Interviewer: The target is odorant binding protein 23 from Heliconius charithonia: MRVLWCLFLVTLATVYAGNVKVEYVDIPNEYIPAIEKASSECVKKLNLEEEQITLQRFLNWELSDSPNTHKYIYCLGHDSGYFAEDGTILKDKVLAIMGKYRDRVDGVIDECNKVKYDNKHEEVYRKEVCFRDLSGLYFRL

The starting minibinder is: QPPLTAAERAEERDRERREYRKAAIKRIVKLGPGGPDYEEYLRQVAEFLEKVREFEAEKAAREAQ

The two are predicted to dock like this:
């Protein structure tokens, strides 16, 4: 019985841990100040708790799926220049930071731009999830 | 009909890659993480990314010659 419990726990952990191998895109240094400024200003103007909602936690996908997360991601995406006000991904802006991954993500951007929701904050969040899942890429500072 | 050149074979392989990716991405987006079968969504995403990495490795090997 104890051996069965250990095997069960190992199997569950393997299923959760082994489903995605991520690759990292280092954000080029010239883009970092604008993104950090947009993040800080979004947290401030939305009255968010800075310790819970940060750029680093967003890039690590550590933020909860909540209305405040959706508002932050919409504000950040628009104010940093990667999303239009209507929630469209600005493809040329994204491709400019992709480096060697440009060819991989070109079609991903087009298809993720077809994601539609009534709520624009949720739509932009779901487009970010779409991009993460179909590109296999995490951004890092 | 003359056989394809190496450049023509590479172009055909690249076309096949683009067509596979386009179709797979559309299918996965339709299934969606919010759909009734989240485990199937995750399985298709993992399978797709593995195939993409295989295509990229093939292209890199071809270009290293």
């Amino acid at each position: 019985m104890r051996v069965l419990w250990c095997l069960f726990l190992v199997t569950l952990a393997t299923v959760y841990a082994g489903n995605v191998k991520v690759e990292y895109v280092d954000i080029p240094n010239e883009y970092i100040p604008a993104i950090e400024k947009a993040s800080s200003e979004c947290v401030k103007k939305l009255n968010l708790e800075e310790e819970q909602i940060t750029l680093q936690r967003f890039l690590n996908w550590e933020l909860s799926d909540s209305p405040n997360t959706h508002k932050y991601i919409y504000c950040l995406g628009h104010d940093s220049g990667y999303f239009a006000e209507d929630g469209t991904i600005l493809k040329d802006k994204v491709l400019a930071i992709m480096g060697k991954y440009r060819d991989r993500v070109d079609g991903v951007i087009d298809e993720c731009n077809k994601v539609k929701y009534d709520n624009k904050h949720e739509e932009v969040y779901r487009k970010e999830v779409c991009f993460r899942d179909l590109s296999g890429l995490y951004f890092r500072l | 009909q003359p056989p394809l050149t190496a450049a023509e074979r590479a172009e055909e392989r690249d076309r096949e890659r683009r067509e596979y990716r386009k179709a797979a991405i559309k299918r996965i987006v339709k299934l969606g993480p919010g759909g009734p079968d989240y485990e199937e969504y995750l399985r298709q995403v993992a399978e797709f990314l593995e195939k993409v990495r295989e295509f990229e490795a093939e292209k890199a090997a071809r270009e290293a010659q």

The structures and binding effects discussed here, however plausible, are computed rather than measured.

Is predicted binding gained or reduced with the binder edits I25V+L42I?

Designer: Reduced, so the starting design remains our reference. I25 rests against target V108 and E111, while L42 has no steady partner. The variant has no reliable pose, but the shorter valine may give up useful packing.

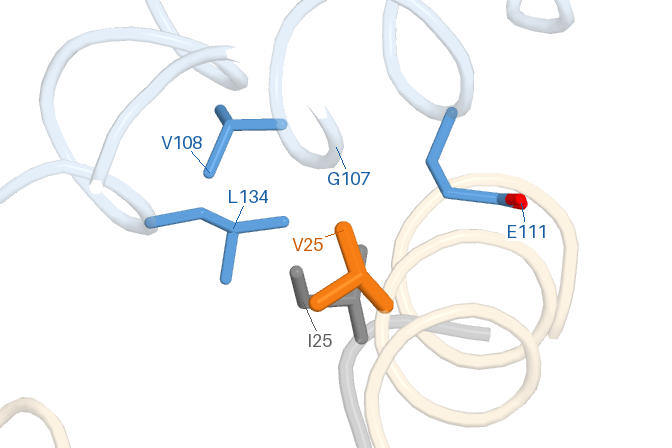
I25V overlaid on the reference pose near target G107, V108, E111 and L134, with the old side chain gray, the new one orange and target residues blue. These views use one predicted model apiece and draw its polar contacts as dashes; only those that persist from model to model count as bonds in the text.

Interviewer: How does K26Y+R53K affect the modelled bound state?

Designer: It is destabilised. K26 lies against target E111, and R53 hydrogen-bonds to the target's K21 backbone and forms a salt bridge with its E23. Lysine keeps the charge but may not reproduce arginine's bonds. With the new pose uncertain, either edit could be responsible.

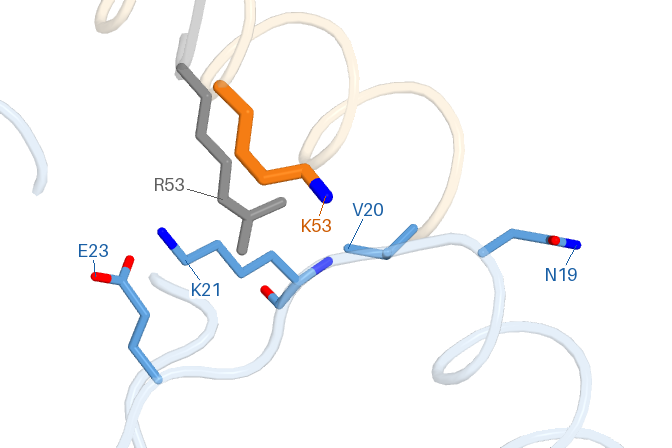
R53K with target N19, V20, K21 and E23.

Interviewer: True or false: L42R+E56F strengthens predicted binding.

Designer: False; it gets weaker. No dependable pose emerges, but phenylalanine cannot keep E56's salt bridge to target R104, which is a plausible cost.

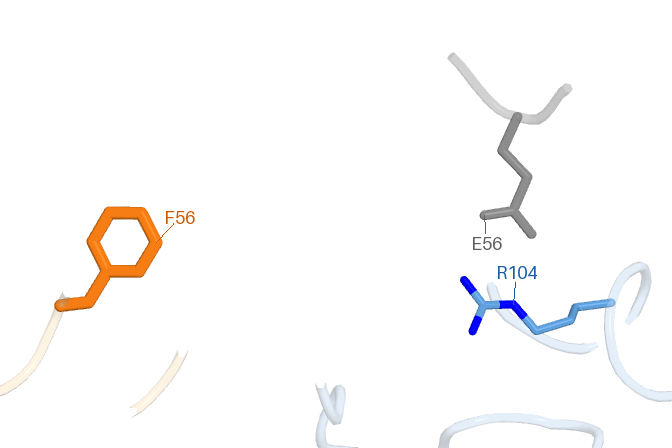
E56F overlaid on the reference pose beside target R104.

Interviewer: Would L42T+F48I be expected to mature affinity?

Designer: No, predicted affinity erodes, and the binder's placement is unclear. F48 sits against target L134, and the smaller, branched isoleucine may cover that leucine less well than a ring does.

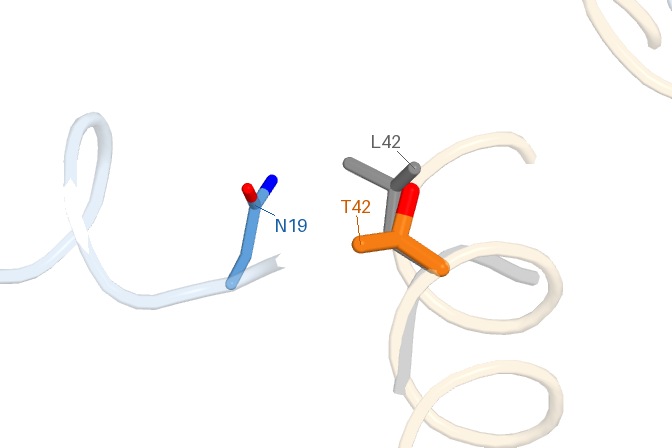
L42T overlaid on the reference pose near target N19.

Interviewer: Is R13L+R53Q predicted to bind worse than the reference?

Designer: No, far better, and it becomes the reference. Q53 keeps the bond to the target's K21 backbone and replaces the E23 salt bridge with a hydrogen bond. It also removes a positive charge beside target R104, probably easing a repulsion that lysine would retain. Binder I25 gains target G107, while V45 leaves target D133. Position 13 has no steady contact before or after, though neither edit can take sole credit.

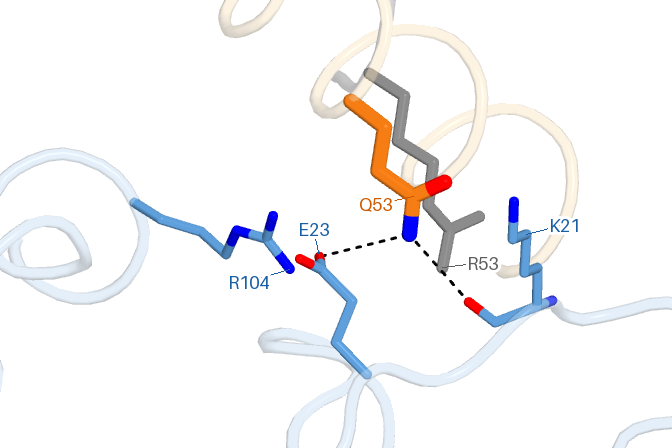
R53Q with target K21, E23 and R104.

Interviewer: Might you tell me whether V29A+L42I makes a weaker binder in the predictions?

Designer: Yes, far weaker, with no trustworthy pose. V29 only grazes target E111, C130 and L134. Alanine may leave a gap there, although L42I could also contribute.

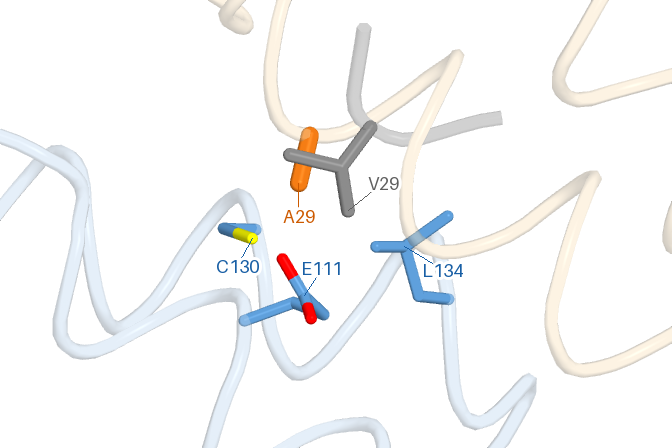
V29A with target E111, C130 and L134.

Interviewer: Does A46I raise or reduce predicted binding?

Designer: It reduces it greatly. A46, on the second helix, just brushes target V20. The new contacts are uncertain, but a bulky, branched side chain may not fit there.

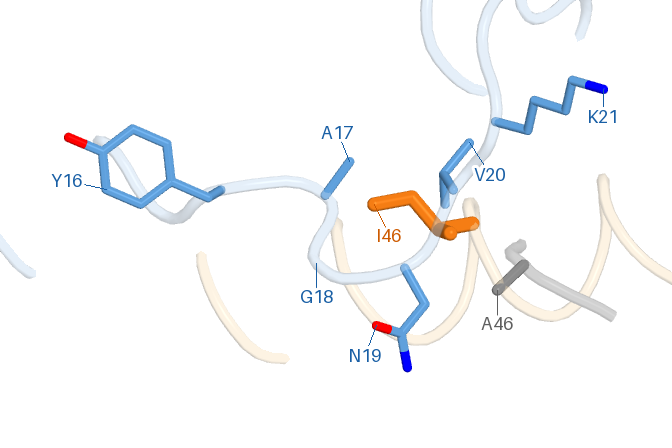
A46I overlaid on the reference pose near target Y16 through K21.

Interviewer: How would you characterise the impact of A46G+L49I on the modelled bound state?

Designer: It is strongly destabilised and has no clear arrangement. L49 nestles against target S135 and G136. Isoleucine's different branching may spoil that fit, and glycine at 46 may loosen the helix.

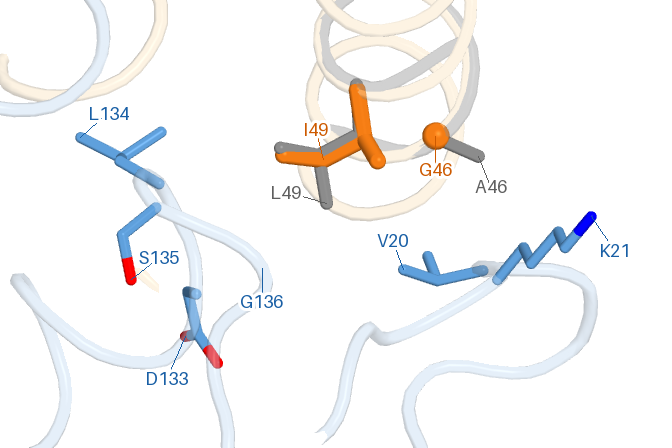
A46G+L49I overlaid on the reference pose near target V20, K21 and D133 through G136.

Interviewer: True or false: L49D improves predicted binding.

Designer: False; it becomes much weaker, and the pose is unresolved. Aspartate probably sacrifices leucine's packing against target S135 and G136 while adding a charge that is costly to bury.

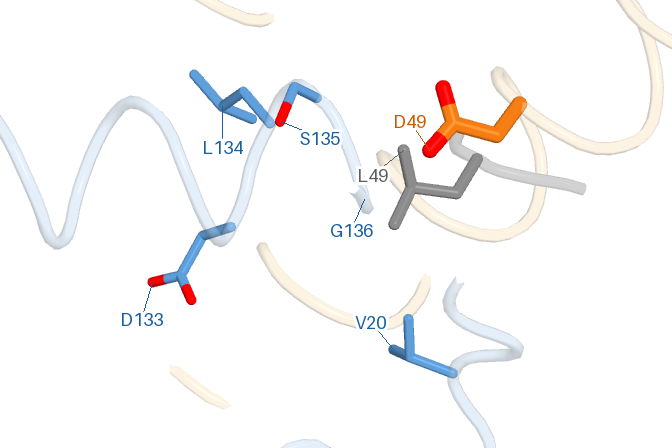
L49D overlaid on the reference pose near target V20 and D133 through G136.

Interviewer: Would K26E+V52G count as affinity-maturing in the predictions?

Designer: No, computed affinity falls sharply, and the pose shifts. E26 only skims target E111, where K26 packed, perhaps because the two acids repel. G52 loses valine's contact with target R104. Binder Q53 also loses its bond to target E23, and I25 its contact with target G107. New contacts, from binder R21 to the target's R104 backbone and from V45 to target D133, apparently cannot compensate.

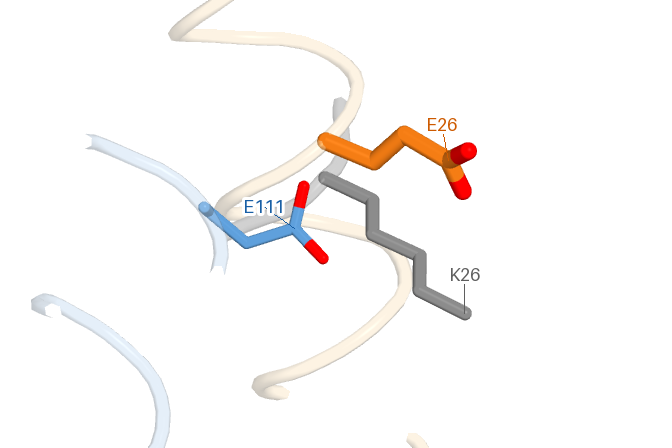
K26E beside target E111.

Interviewer: Is L49V a worse predicted binder than the reference?

Designer: Yes, much worse, with no settled pose. Valine is still hydrophobic but shorter, suggesting that reaching target S135 and G136 takes leucine's length and shape.

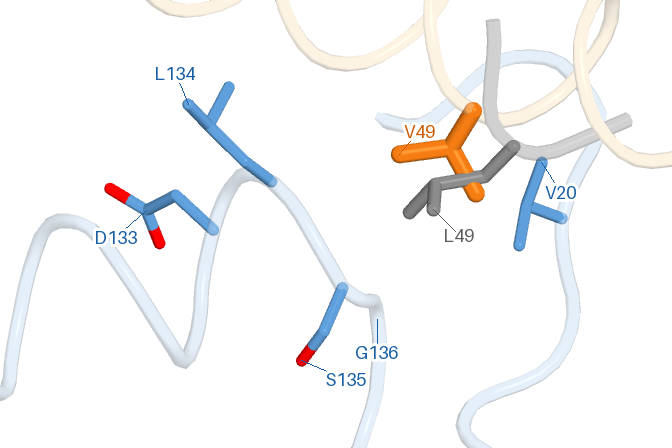
L49V with target V20 and D133 through G136.

Interviewer: I wonder whether Y38F is expected to weaken binding.

Designer: Yes, severely. Y38 has no steady target partner and the variant cannot be placed reliably, so the contacts don't explain why losing the hydroxyl matters.

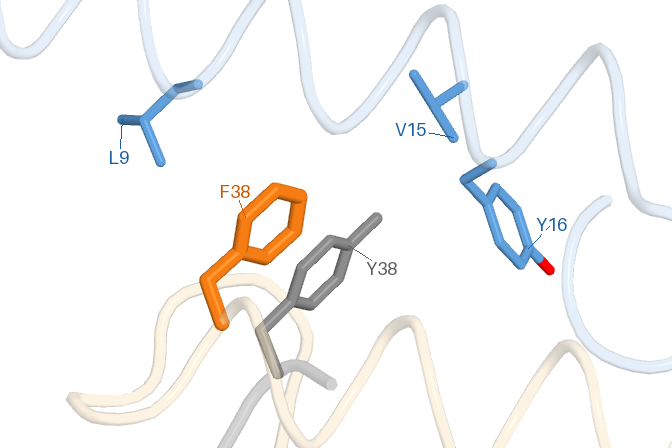
Y38F with target L9, V15 and Y16.

Interviewer: Is computed binding gained or reduced with I25L+E56R?

Designer: Greatly reduced, with no convincing pose. I25 lies against target G107, V108 and E111, and E56 pairs with target R104. Arginine at 56 would turn that attraction into repulsion, a likely cost, though leucine's effect isn't isolated.

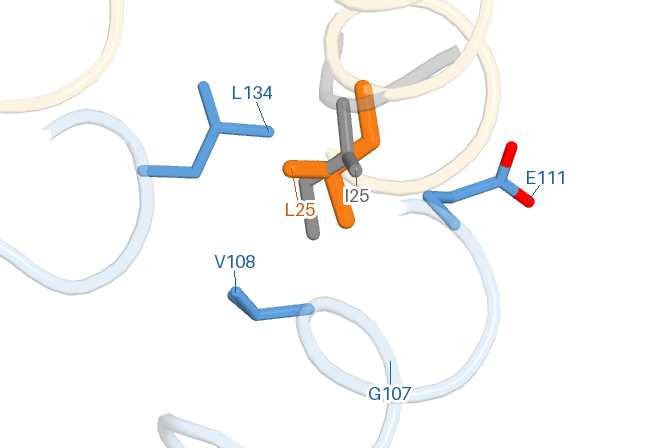
I25L with target G107, V108, E111 and L134.

Interviewer: What does I28W+Y38W do to the modelled bound state?

Designer: It destabilises it heavily, leaving the new contacts unknown. I28 meets target L134, where tryptophan may be too large. Replacing Y38 could also matter, as it does on its own with phenylalanine.

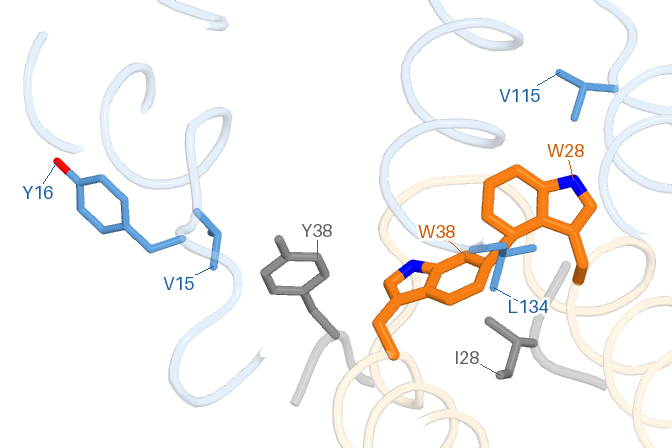
I28W+Y38W overlaid on the reference pose near target V15, Y16, V115 and L134.

Interviewer: True or false: A46L+Q53W is predicted to strengthen binding.

Designer: False; it is far weaker, and no firm pose appears. Tryptophan is unlikely to reproduce Q53's hydrogen bonds to target K21 and E23, and leucine may crowd target V20.

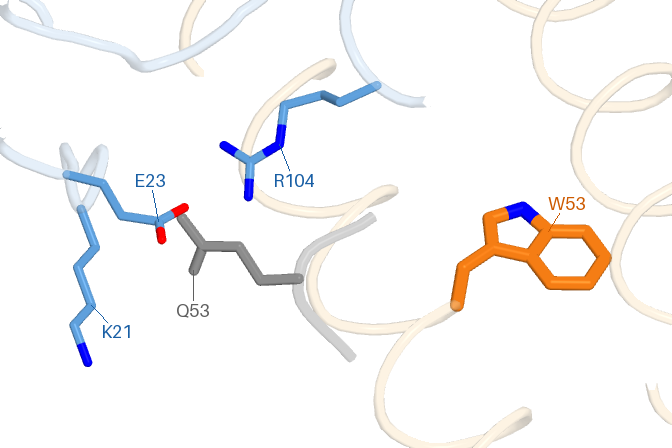
Q53W overlaid on the reference pose near target K21, E23 and R104.

Interviewer: Would A46L alone mature predicted affinity?

Designer: No, it erodes it badly, again without a reliable pose. Both leucine and isoleucine fare poorly as single edits here, which suggests there is little room beside target V20.

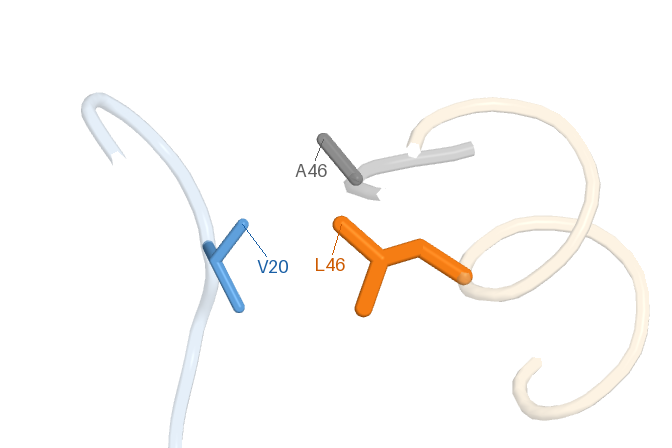
A46L overlaid on the reference pose beside target V20.

Interviewer: Does R21K+L49M bind worse than the reference in the predictions?

Designer: Yes, far worse. K21 on the binder loses arginine's faint touch on target D103. M49 meets target L134 and S135 instead of S135 and G136. Binder I25 loses target G107, and Q53 its bond to target E23, so these conservative edits may disturb the wider fit.

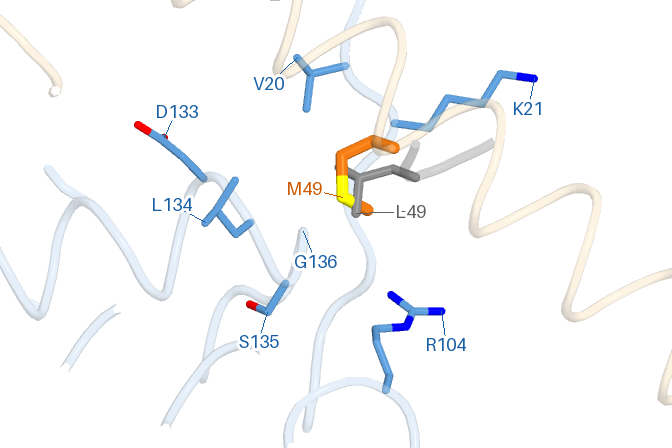
L49M with target V20, K21, R104 and D133 through G136.

Interviewer: Could you tell me whether F48Y weakens predicted binding?

Designer: It strengthens it, in fact, and this design becomes the reference. Y48 keeps the contact with target L134, while binder V45 regains target D133 and I25 loses target G107. Keeping a ring may preserve the fit, but the hydroxyl shows no target bond, so the contacts don't clearly explain the gain.

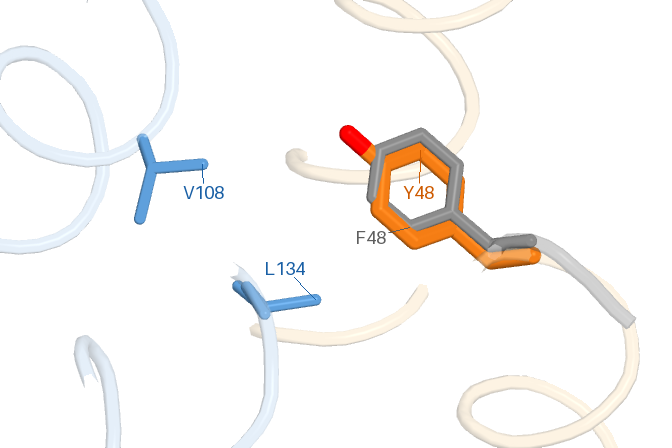
F48Y with target V108 and L134.

Interviewer: Is predicted binding gained or reduced with I25L+L42R?

Designer: Gained, making this the reference. L25 keeps isoleucine's contacts with target V108 and E111 and adds G107 and L134. R42 forms a salt bridge with target D133, where leucine had no steady partner. These gains seem to outweigh binder V45 leaving target D133 and Y48 leaving target L134. Each edit appears earlier in a poorer design that also replaces E56, hinting that losing E56 is the trouble there, though the backgrounds differ.

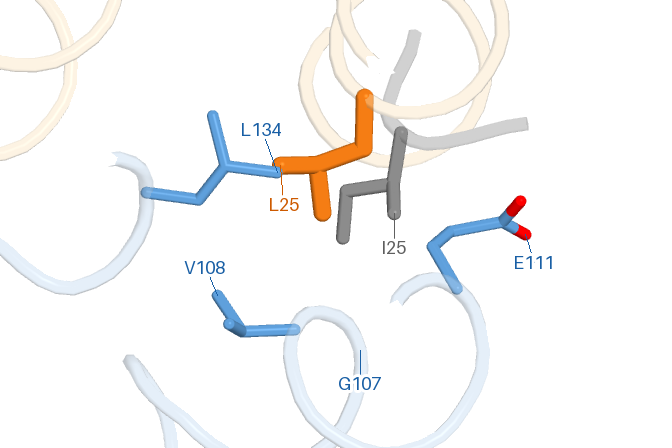
I25L with target G107, V108, E111 and L134.

Interviewer: Which design is best overall?

Designer: The one carrying R13L+I25L+L42R+F48Y+R53Q. Its interface is modelled with confidence, and it is predicted to bind far better than the start: QPPLTAAERAEELDRERREYRKAALKRIVKLGPGGPDYEEYRRQVAEYLEKVQEFEAEKAAREAQ

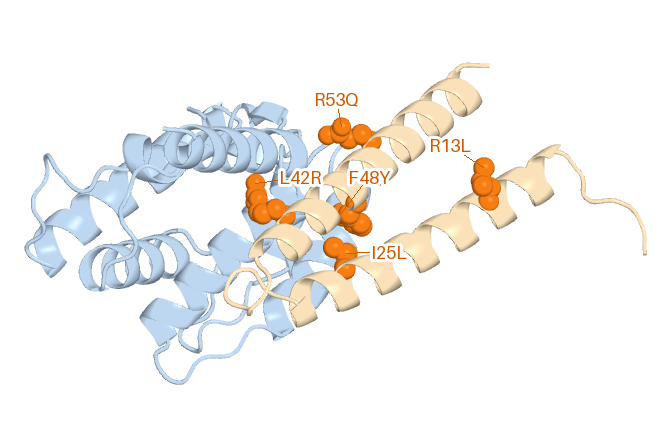
The final complex, with the target pale blue, the binder pale orange and side chains that differ from the start as orange spheres.

Interviewer: What does this target want from a binder?

Designer: The predictions favor closely fitted hydrophobic side chains supported by specific polar contacts. On the binder's first helix, L25, I28 and V29 cover the target patch of G107, V108, E111 and L134, with K26 also against E111. On the second, V45 meets target V20, L49 meets target G136, and V52 meets target R104.

For the polar contacts, they favor binder Y41 and R42 engaging target D133, an acid at 56 facing target R104, and neutral glutamine at 53, which bonds to target E23 without repelling R104. Tyrosine is preferred at binder positions 38 and 48, for reasons the contacts leave open.

They argue against bulk at 46 and against replacing L49, even with a similar hydrophobic residue. Shrinking 29 or 52, putting tryptophan at 28 or 53, and removing the acid at 56 also look unfavorable, though that evidence comes only from paired edits.